A binder for this YlxP-like protein from Actinomycetota faced a problem of mixed chemistry. The site consisted of β-strands bearing many small or nonpolar side chains, bordered by helices and a loop that carried charged groups. Covering such a surface means displacing water from hydrocarbon without leaving polar groups buried and unpaired.

Target sequence: MGFVCFLEIQVHLPTNGSLKGKRRELTALKAQLQRRFGAAVAETAHHDLWQRATLSAALVGPDPGPVLAAADRIERFVCERYPGTVRVERGIASRDDLLGG

Starting minibinder, 63 residues: MMTKKDIIEFAEEILKNFQKRYKKAGDDEEGKKEVKEDKDDALDVLRKLLDEETIEKLKKRLN

Here is the predicted structure of the unmutated complex.
């Protein structure tokens, strides 16, 4: 299966006033990450908070360079969308090492 | 930086969280639908990180 890059995206929505508003924003963000970058994306923490979300995203590919490039594009995209209110952490691994080890 | 053990712990926490949210939703069918949608998205993420056999073992341990 090649390589996987995992991103943890912590977003603050300081002007959001409801869980419904947060879900609407996150649905739009997830769709863009999925369509533009081919990532699997999910909200994985802070589901009950109005102004905070953690999204987990994963990218796979046969070679590490293009996977890292796609991860770089995702990071730039979310930083531009949420200037000063997003933090991104990431890791990359060979999928064989994760499964075989 | 990313180890198999870290990924397994992450997967367990996610699946436990969805079980908890599902129970908390109770009779709220719209709430249950939202939890299921979030869980399905999370399973798609996990399938990038882990093989299906490992995911199925984790799901069985939590049920």

Structures and outcomes alike came from prediction, and no binding was measured. Each mutant was made from, and compared with, the best design so far, called the incumbent. Residues belong to the binder unless identified as the target's.

## Mutant 1: M2V+D41R+K48S

In the starting design, M2 lay against target F6, G91, I92 and A93, D41 formed a salt bridge with target K30, and K48 rested on target A40, A58 and V60. The substitutions were predicted to diminish binding sharply. No reliable pose emerged. Arginine facing a target lysine may have been repelled, although no single cause was isolated.

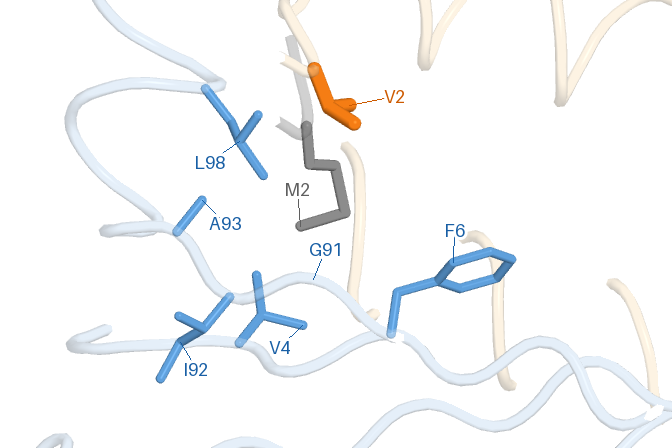
M2V laid onto the earlier pose near target F6 and I92, with the old side chain gray, the new orange and target residues blue. Dashes in these pictures mark polar contacts in a single prediction; a bond that most other predictions lack is treated as absent in the text.

## Mutant 2: E34I+K48L

On the second helix, E34 touched target R23 and shared a backbone hydrogen bond with it, while K48 covered target A40, A58 and V60. This pair was predicted to boost binding and became the incumbent. I34 still touched target R23, without the bond. L48 kept target A58 and V60, along with a backbone hydrogen bond to target R95, and F18 gained contact with target H47. Leucine plausibly suited the nonpolar patch because it had no charge to desolvate.

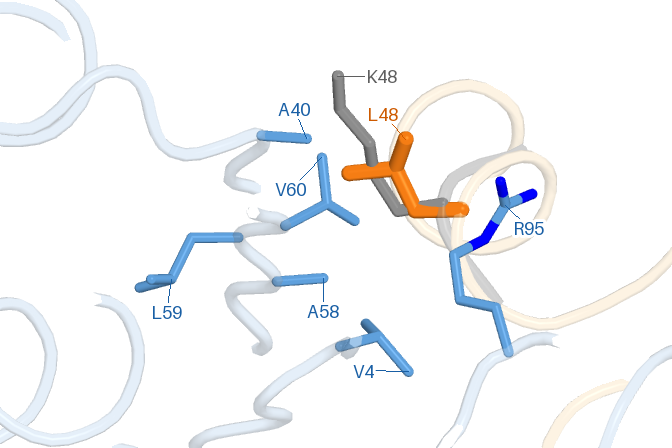
K48L beside target A58, V60 and R95.

## Mutant 3: R21K+E37W+D41K

R21 hydrogen-bonded to target H47, E37 grazed target R23, and D41 paired with target K30. Replacing them was predicted to be severely damaging. The binder could not be placed with confidence, and charge reversal opposite target K30 was again a suspect.

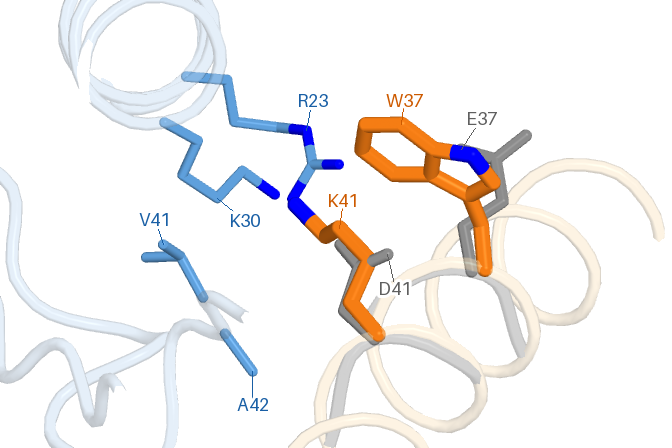
D41K+E37W laid onto the earlier pose near target R23 and K30.

## Mutant 4: M2Q+F18H+R21S

M2 sat against target F6 and I92, while F18 and R21 both met target H47. Predicted binding fell far below the incumbent's. There was no dependable pose to inspect, but two separate contact patches may have been weakened at once.

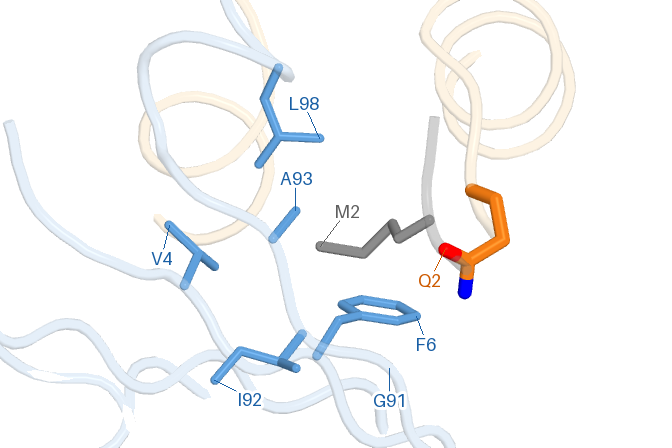
M2Q near target F6, I92 and A93.

## Mutant 5: I7K+D38A+L48K

I7 touched target L98, D38 formed a salt bridge with target R23 close to target E43, and L48 covered target A58 and V60. The combination was predicted to be highly damaging, and its pose was uncertain. Placing two charges against nonpolar surface while deleting an ion pair offered a likely explanation.

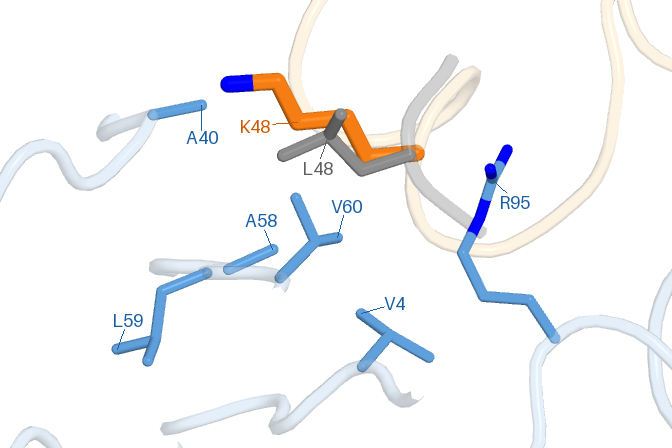
L48K laid onto the earlier pose beside target A58 and V60.

## Mutant 6: M2E+D38A

M2 occupied the patch around target F6, and D38 paired with target R23. These substitutions were predicted to diminish binding greatly, leaving no credible pose. Alanine would have relieved any repulsion from target E43, but the lost salt bridge or a carboxylate on the nonpolar patch presumably cost more.

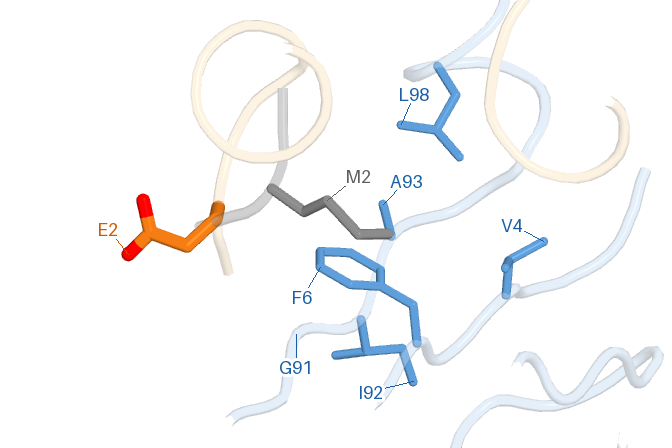
M2E near target F6, G91 and I92.

## Mutant 7: M2S+I7Q+F10M

M2 and F10 shared target F6, and I7 leaned on target L98. A large loss of binding was predicted. M10 still reached target F6, but neither S2 nor Q7 held a lasting contact, suggesting that these polar side chains could not replace the lost hydrocarbon.

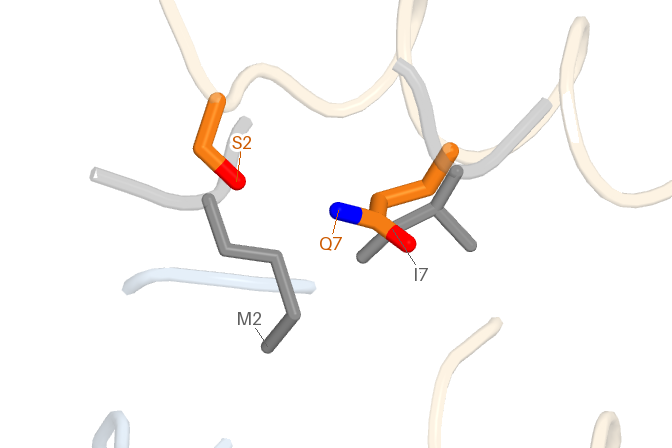
M2S+I7Q with the old binder laid onto the new pose and no target residue near enough to draw.

## Mutant 8: K4L+D41Y+D51S

K4 lay on target L98, D41 met target K30 and A42, and D51 brushed target L99. The mutant was predicted to be very damaging and yielded no trustworthy pose. Tyrosine removed the charge facing target K30 and may also have been too bulky.

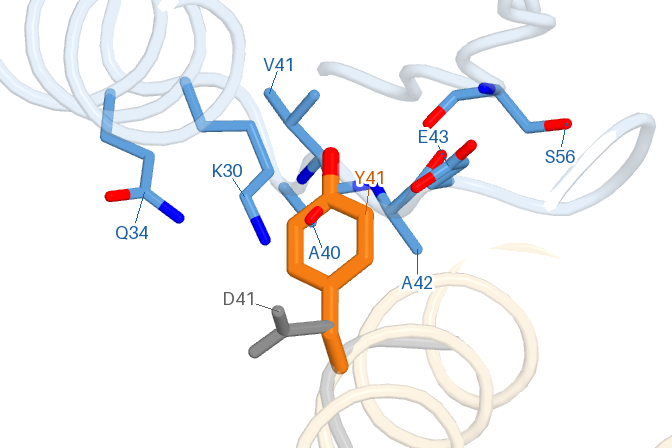
D41Y laid onto the earlier pose near target K30 and A42.

## Mutant 9: K4E+I14V+L48Y

K4 contacted target L98, I14 target T44, and L48 target A58 and V60. The set was predicted to be tolerated, with binding about unchanged, so the incumbent stayed. E4 and V14 kept the same partners, while Y48 added target A40 and L59 but lost the backbone bond to target R95. Position 4 probably packed through its methylene groups, which glutamate also supplied.

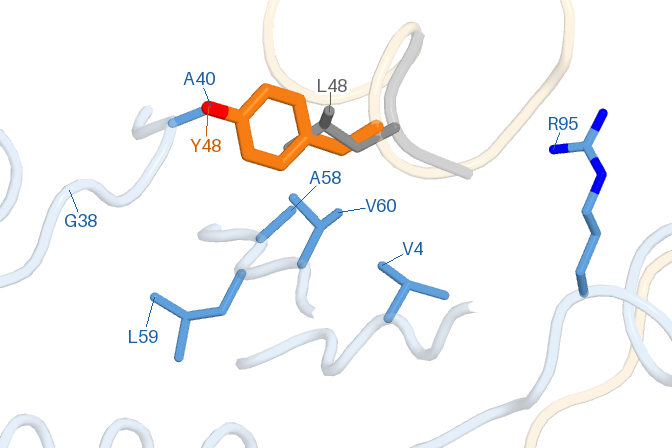
L48Y among target A40, A58, L59 and V60.

## Mutant 10: N17I+E37W

N17 only skimmed target T44 and H47, as E37 did target R23. Their replacement was predicted to diminish binding steeply. I17 remained marginal and W37 found no steady partner, so the contacts did not explain the loss.

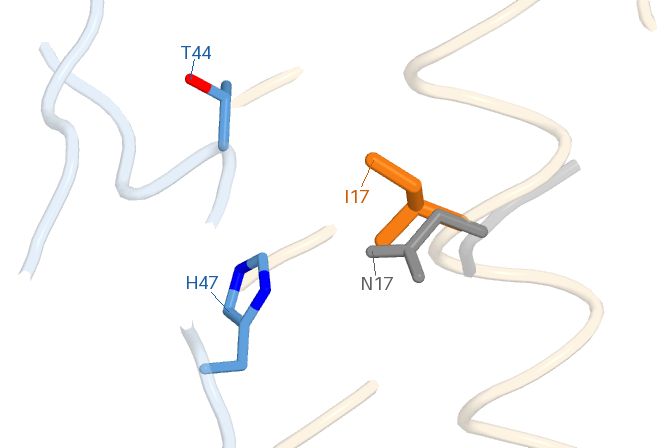
N17I beside target T44 and H47.

## Mutant 11: F10K+R21Y+D51P

F10 rested on target F6, R21 bonded to target H47, and D51 scarcely reached target L99. Predicted to be advantageous, the three substitutions were carried forward together. K10 retained target F6 and added a salt bridge to target E8. Y21 spread along target A45 through D48, hydrogen-bonding to the backbone of target H46, and P51 settled on target L99. Lysine and tyrosine each combined a packing surface with a polar tip, which plausibly suited these mixed surroundings.

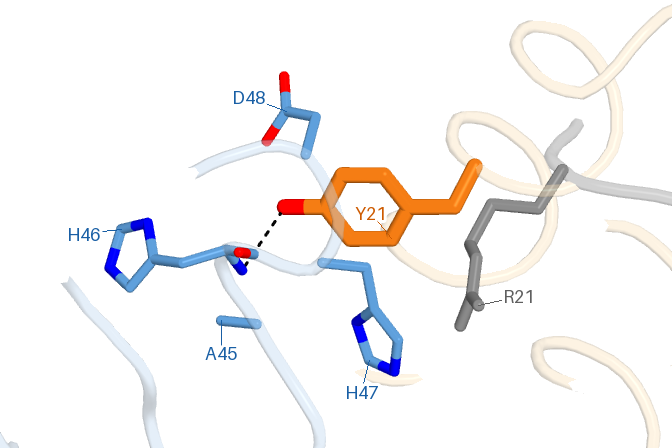
R21Y along target A45, H46, H47 and D48.

## Mutant 12: N17R+D40N

In the new incumbent, N17 hydrogen-bonded to the backbone of target T44, and D40 had no regular partner. The changes were predicted to be essentially neutral and were not kept. R17 preserved the bond and touched target A45, while Y21 lost target D48. Either hydrogen-bond donor apparently served at position 17.

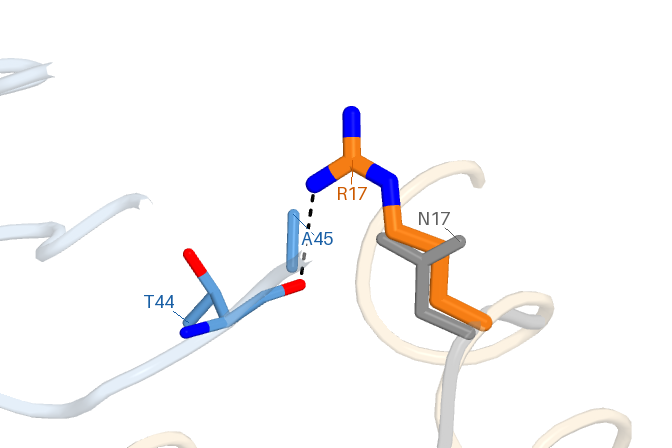
N17R beside target T44 and A45.

## Mutant 13: M2F+K10M+Y21F

M2 packed against target I92 and shared a backbone hydrogen bond with it, K10 paired with target E8, and Y21 bonded to the backbone of target H46. This trio was predicted to be strongly damaging. All three polar links vanished, although M10 still touched target F6 and F21 the target loop. F2 shifted toward target R90. Nonpolar contact alone seemed insufficient.

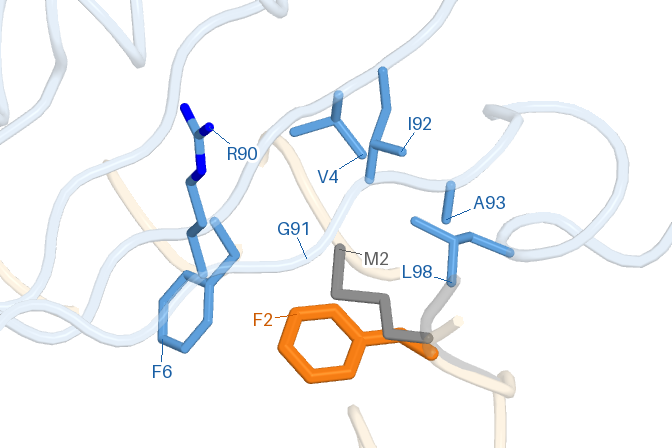
M2F near target F6, R90 and G91.

## Mutant 14: N17F+F18H+L49Y

N17 bonded to target T44, F18 lay on target T44 and H47, and L49 covered target V4 and F6. Binding was predicted to diminish markedly. F17 packed without the hydrogen bond, H18 lost steady contact, and Y49 added target L98. M2 slid from target G91 and I92 toward target E89 and R90, hinting that the binder had been reseated.

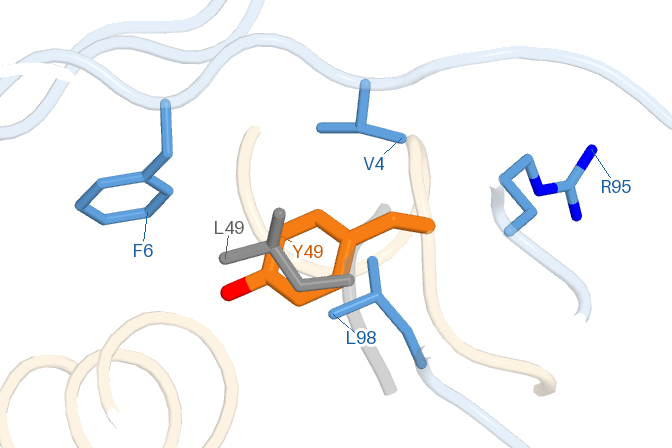
L49Y among target V4, F6 and L98.

## Mutant 15: N17V+F18A+D41E

N17 and F18 both engaged target T44, while D41 now touched only target A42. The substitutions were predicted to do heavy damage. E41 gained a salt bridge to target K30, but V17 lost the hydrogen bond, A18 disengaged, and M2 slid as before. The parallel with mutant 14 suggested that N17 and F18 helped hold the binder in register.

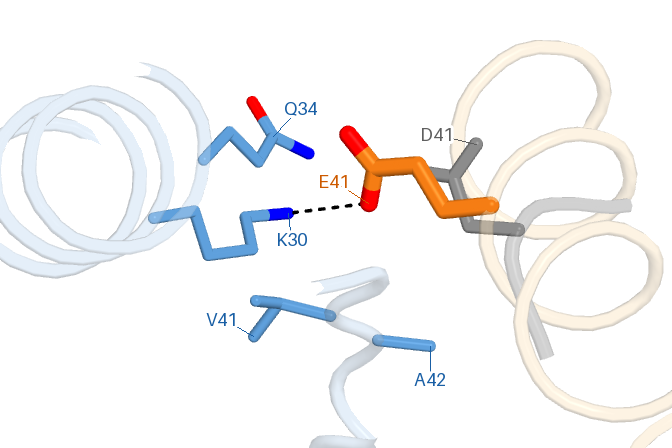
D41E near target K30 and A42.

## Mutant 16: I7V+E13G+L62F

I7 now touched target F6, whereas E13 in the first helix and L62 in the third had no persistent target contact. This mutant was predicted to boost binding and replaced the incumbent. V7 switched to target L98, which L49 also reached, while G13 and F62 stayed off the interface. Subtle repacking may have helped, but the contacts did not identify the cause.

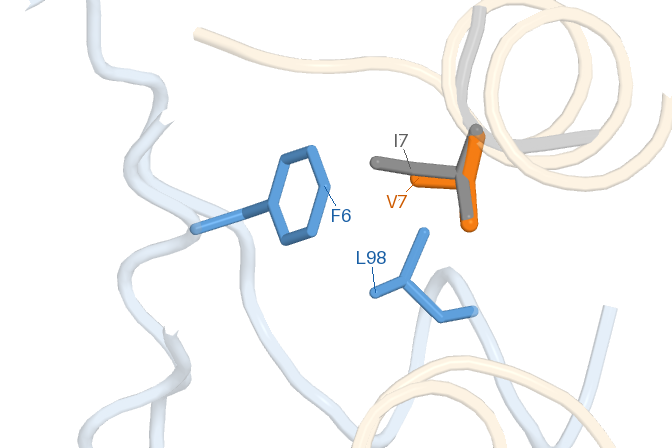
I7V with target F6 and L98.

## Mutant 17: K10Y+L48Y+P51W

K10 paired with target E8, L48 covered target A58 and V60, and P51 met target L99. The three aromatics were predicted to be deeply damaging. Y10 hydrogen-bonded to target E8 and S56, and W51 to the backbone of target L99, but the salt bridge disappeared, as did M2's backbone bond to target I92. Since Y48 had been tolerated in mutant 9, suspicion fell more on the other two.

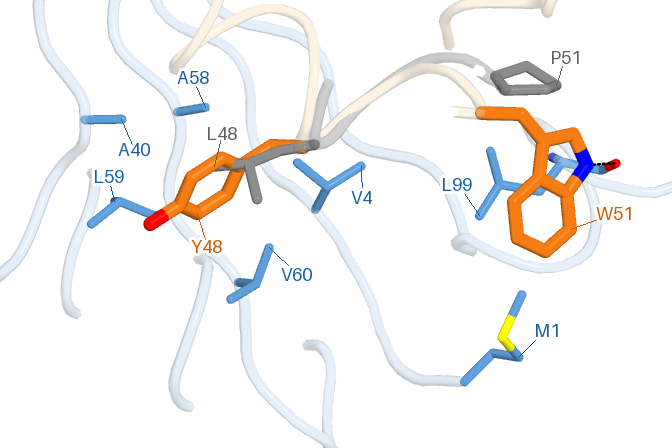
L48Y+P51W near target A58, V60 and L99.

## Mutant 18: L48M+L49H

L48 rested on target A58 and V60, and L49 on target V4, F6 and L98. Exchanging both was predicted to diminish binding substantially. Their packing partners remained, but M48 lost the backbone bond to target R95. Burying histidine's polar ring among nonpolar groups was a plausible further cost.

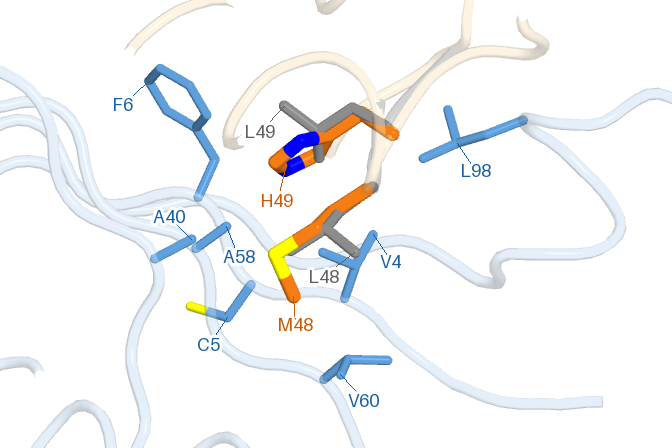
L48M+L49H among target V4, F6, A58 and V60.

## What the predictions favored

Mutant 16 was the best design overall, with predicted binding far above that of the start. It carried I7V+F10K+E13G+R21Y+E34I+K48L+D51P+L62F.

Final sequence: MMTKKDVIEKAEGILKNFQKYYKKAGDDEEGKKIVKEDKDDALDVLRLLLPEETIEKLKKRFN

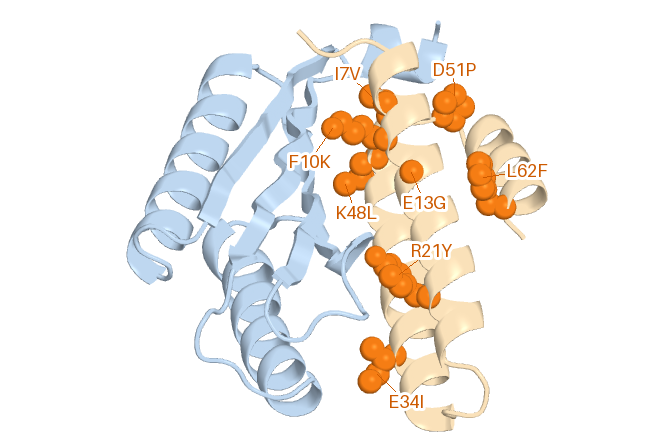
The final complex, with the target pale blue, the binder pale orange and side chains that differ from the start as orange spheres.

The predictions favored a largely aliphatic center: methionine at position 2 against target F6 and I92, leucines at 48 and 49 over the target's strands, and compact V7, V45 and P51 nearby. Around it, they favored specific partners: lysine at 10 for target E8, a hydrogen-bond donor at 17 for the backbone of target T44, phenylalanine at 18 against target T44 and H47, and tyrosine at 21 along the target loop.

They disfavored mutants that replaced M2 or F18, removed the acid at 38, put a positive charge at 41 opposite target K30, or placed polar side chains at 7 or 49. Because substitutions always came in groups, these preferences remained inferences. Extra bulk or new contacts generally failed to improve predicted binding when established hydrogen bonds and packing were lost together.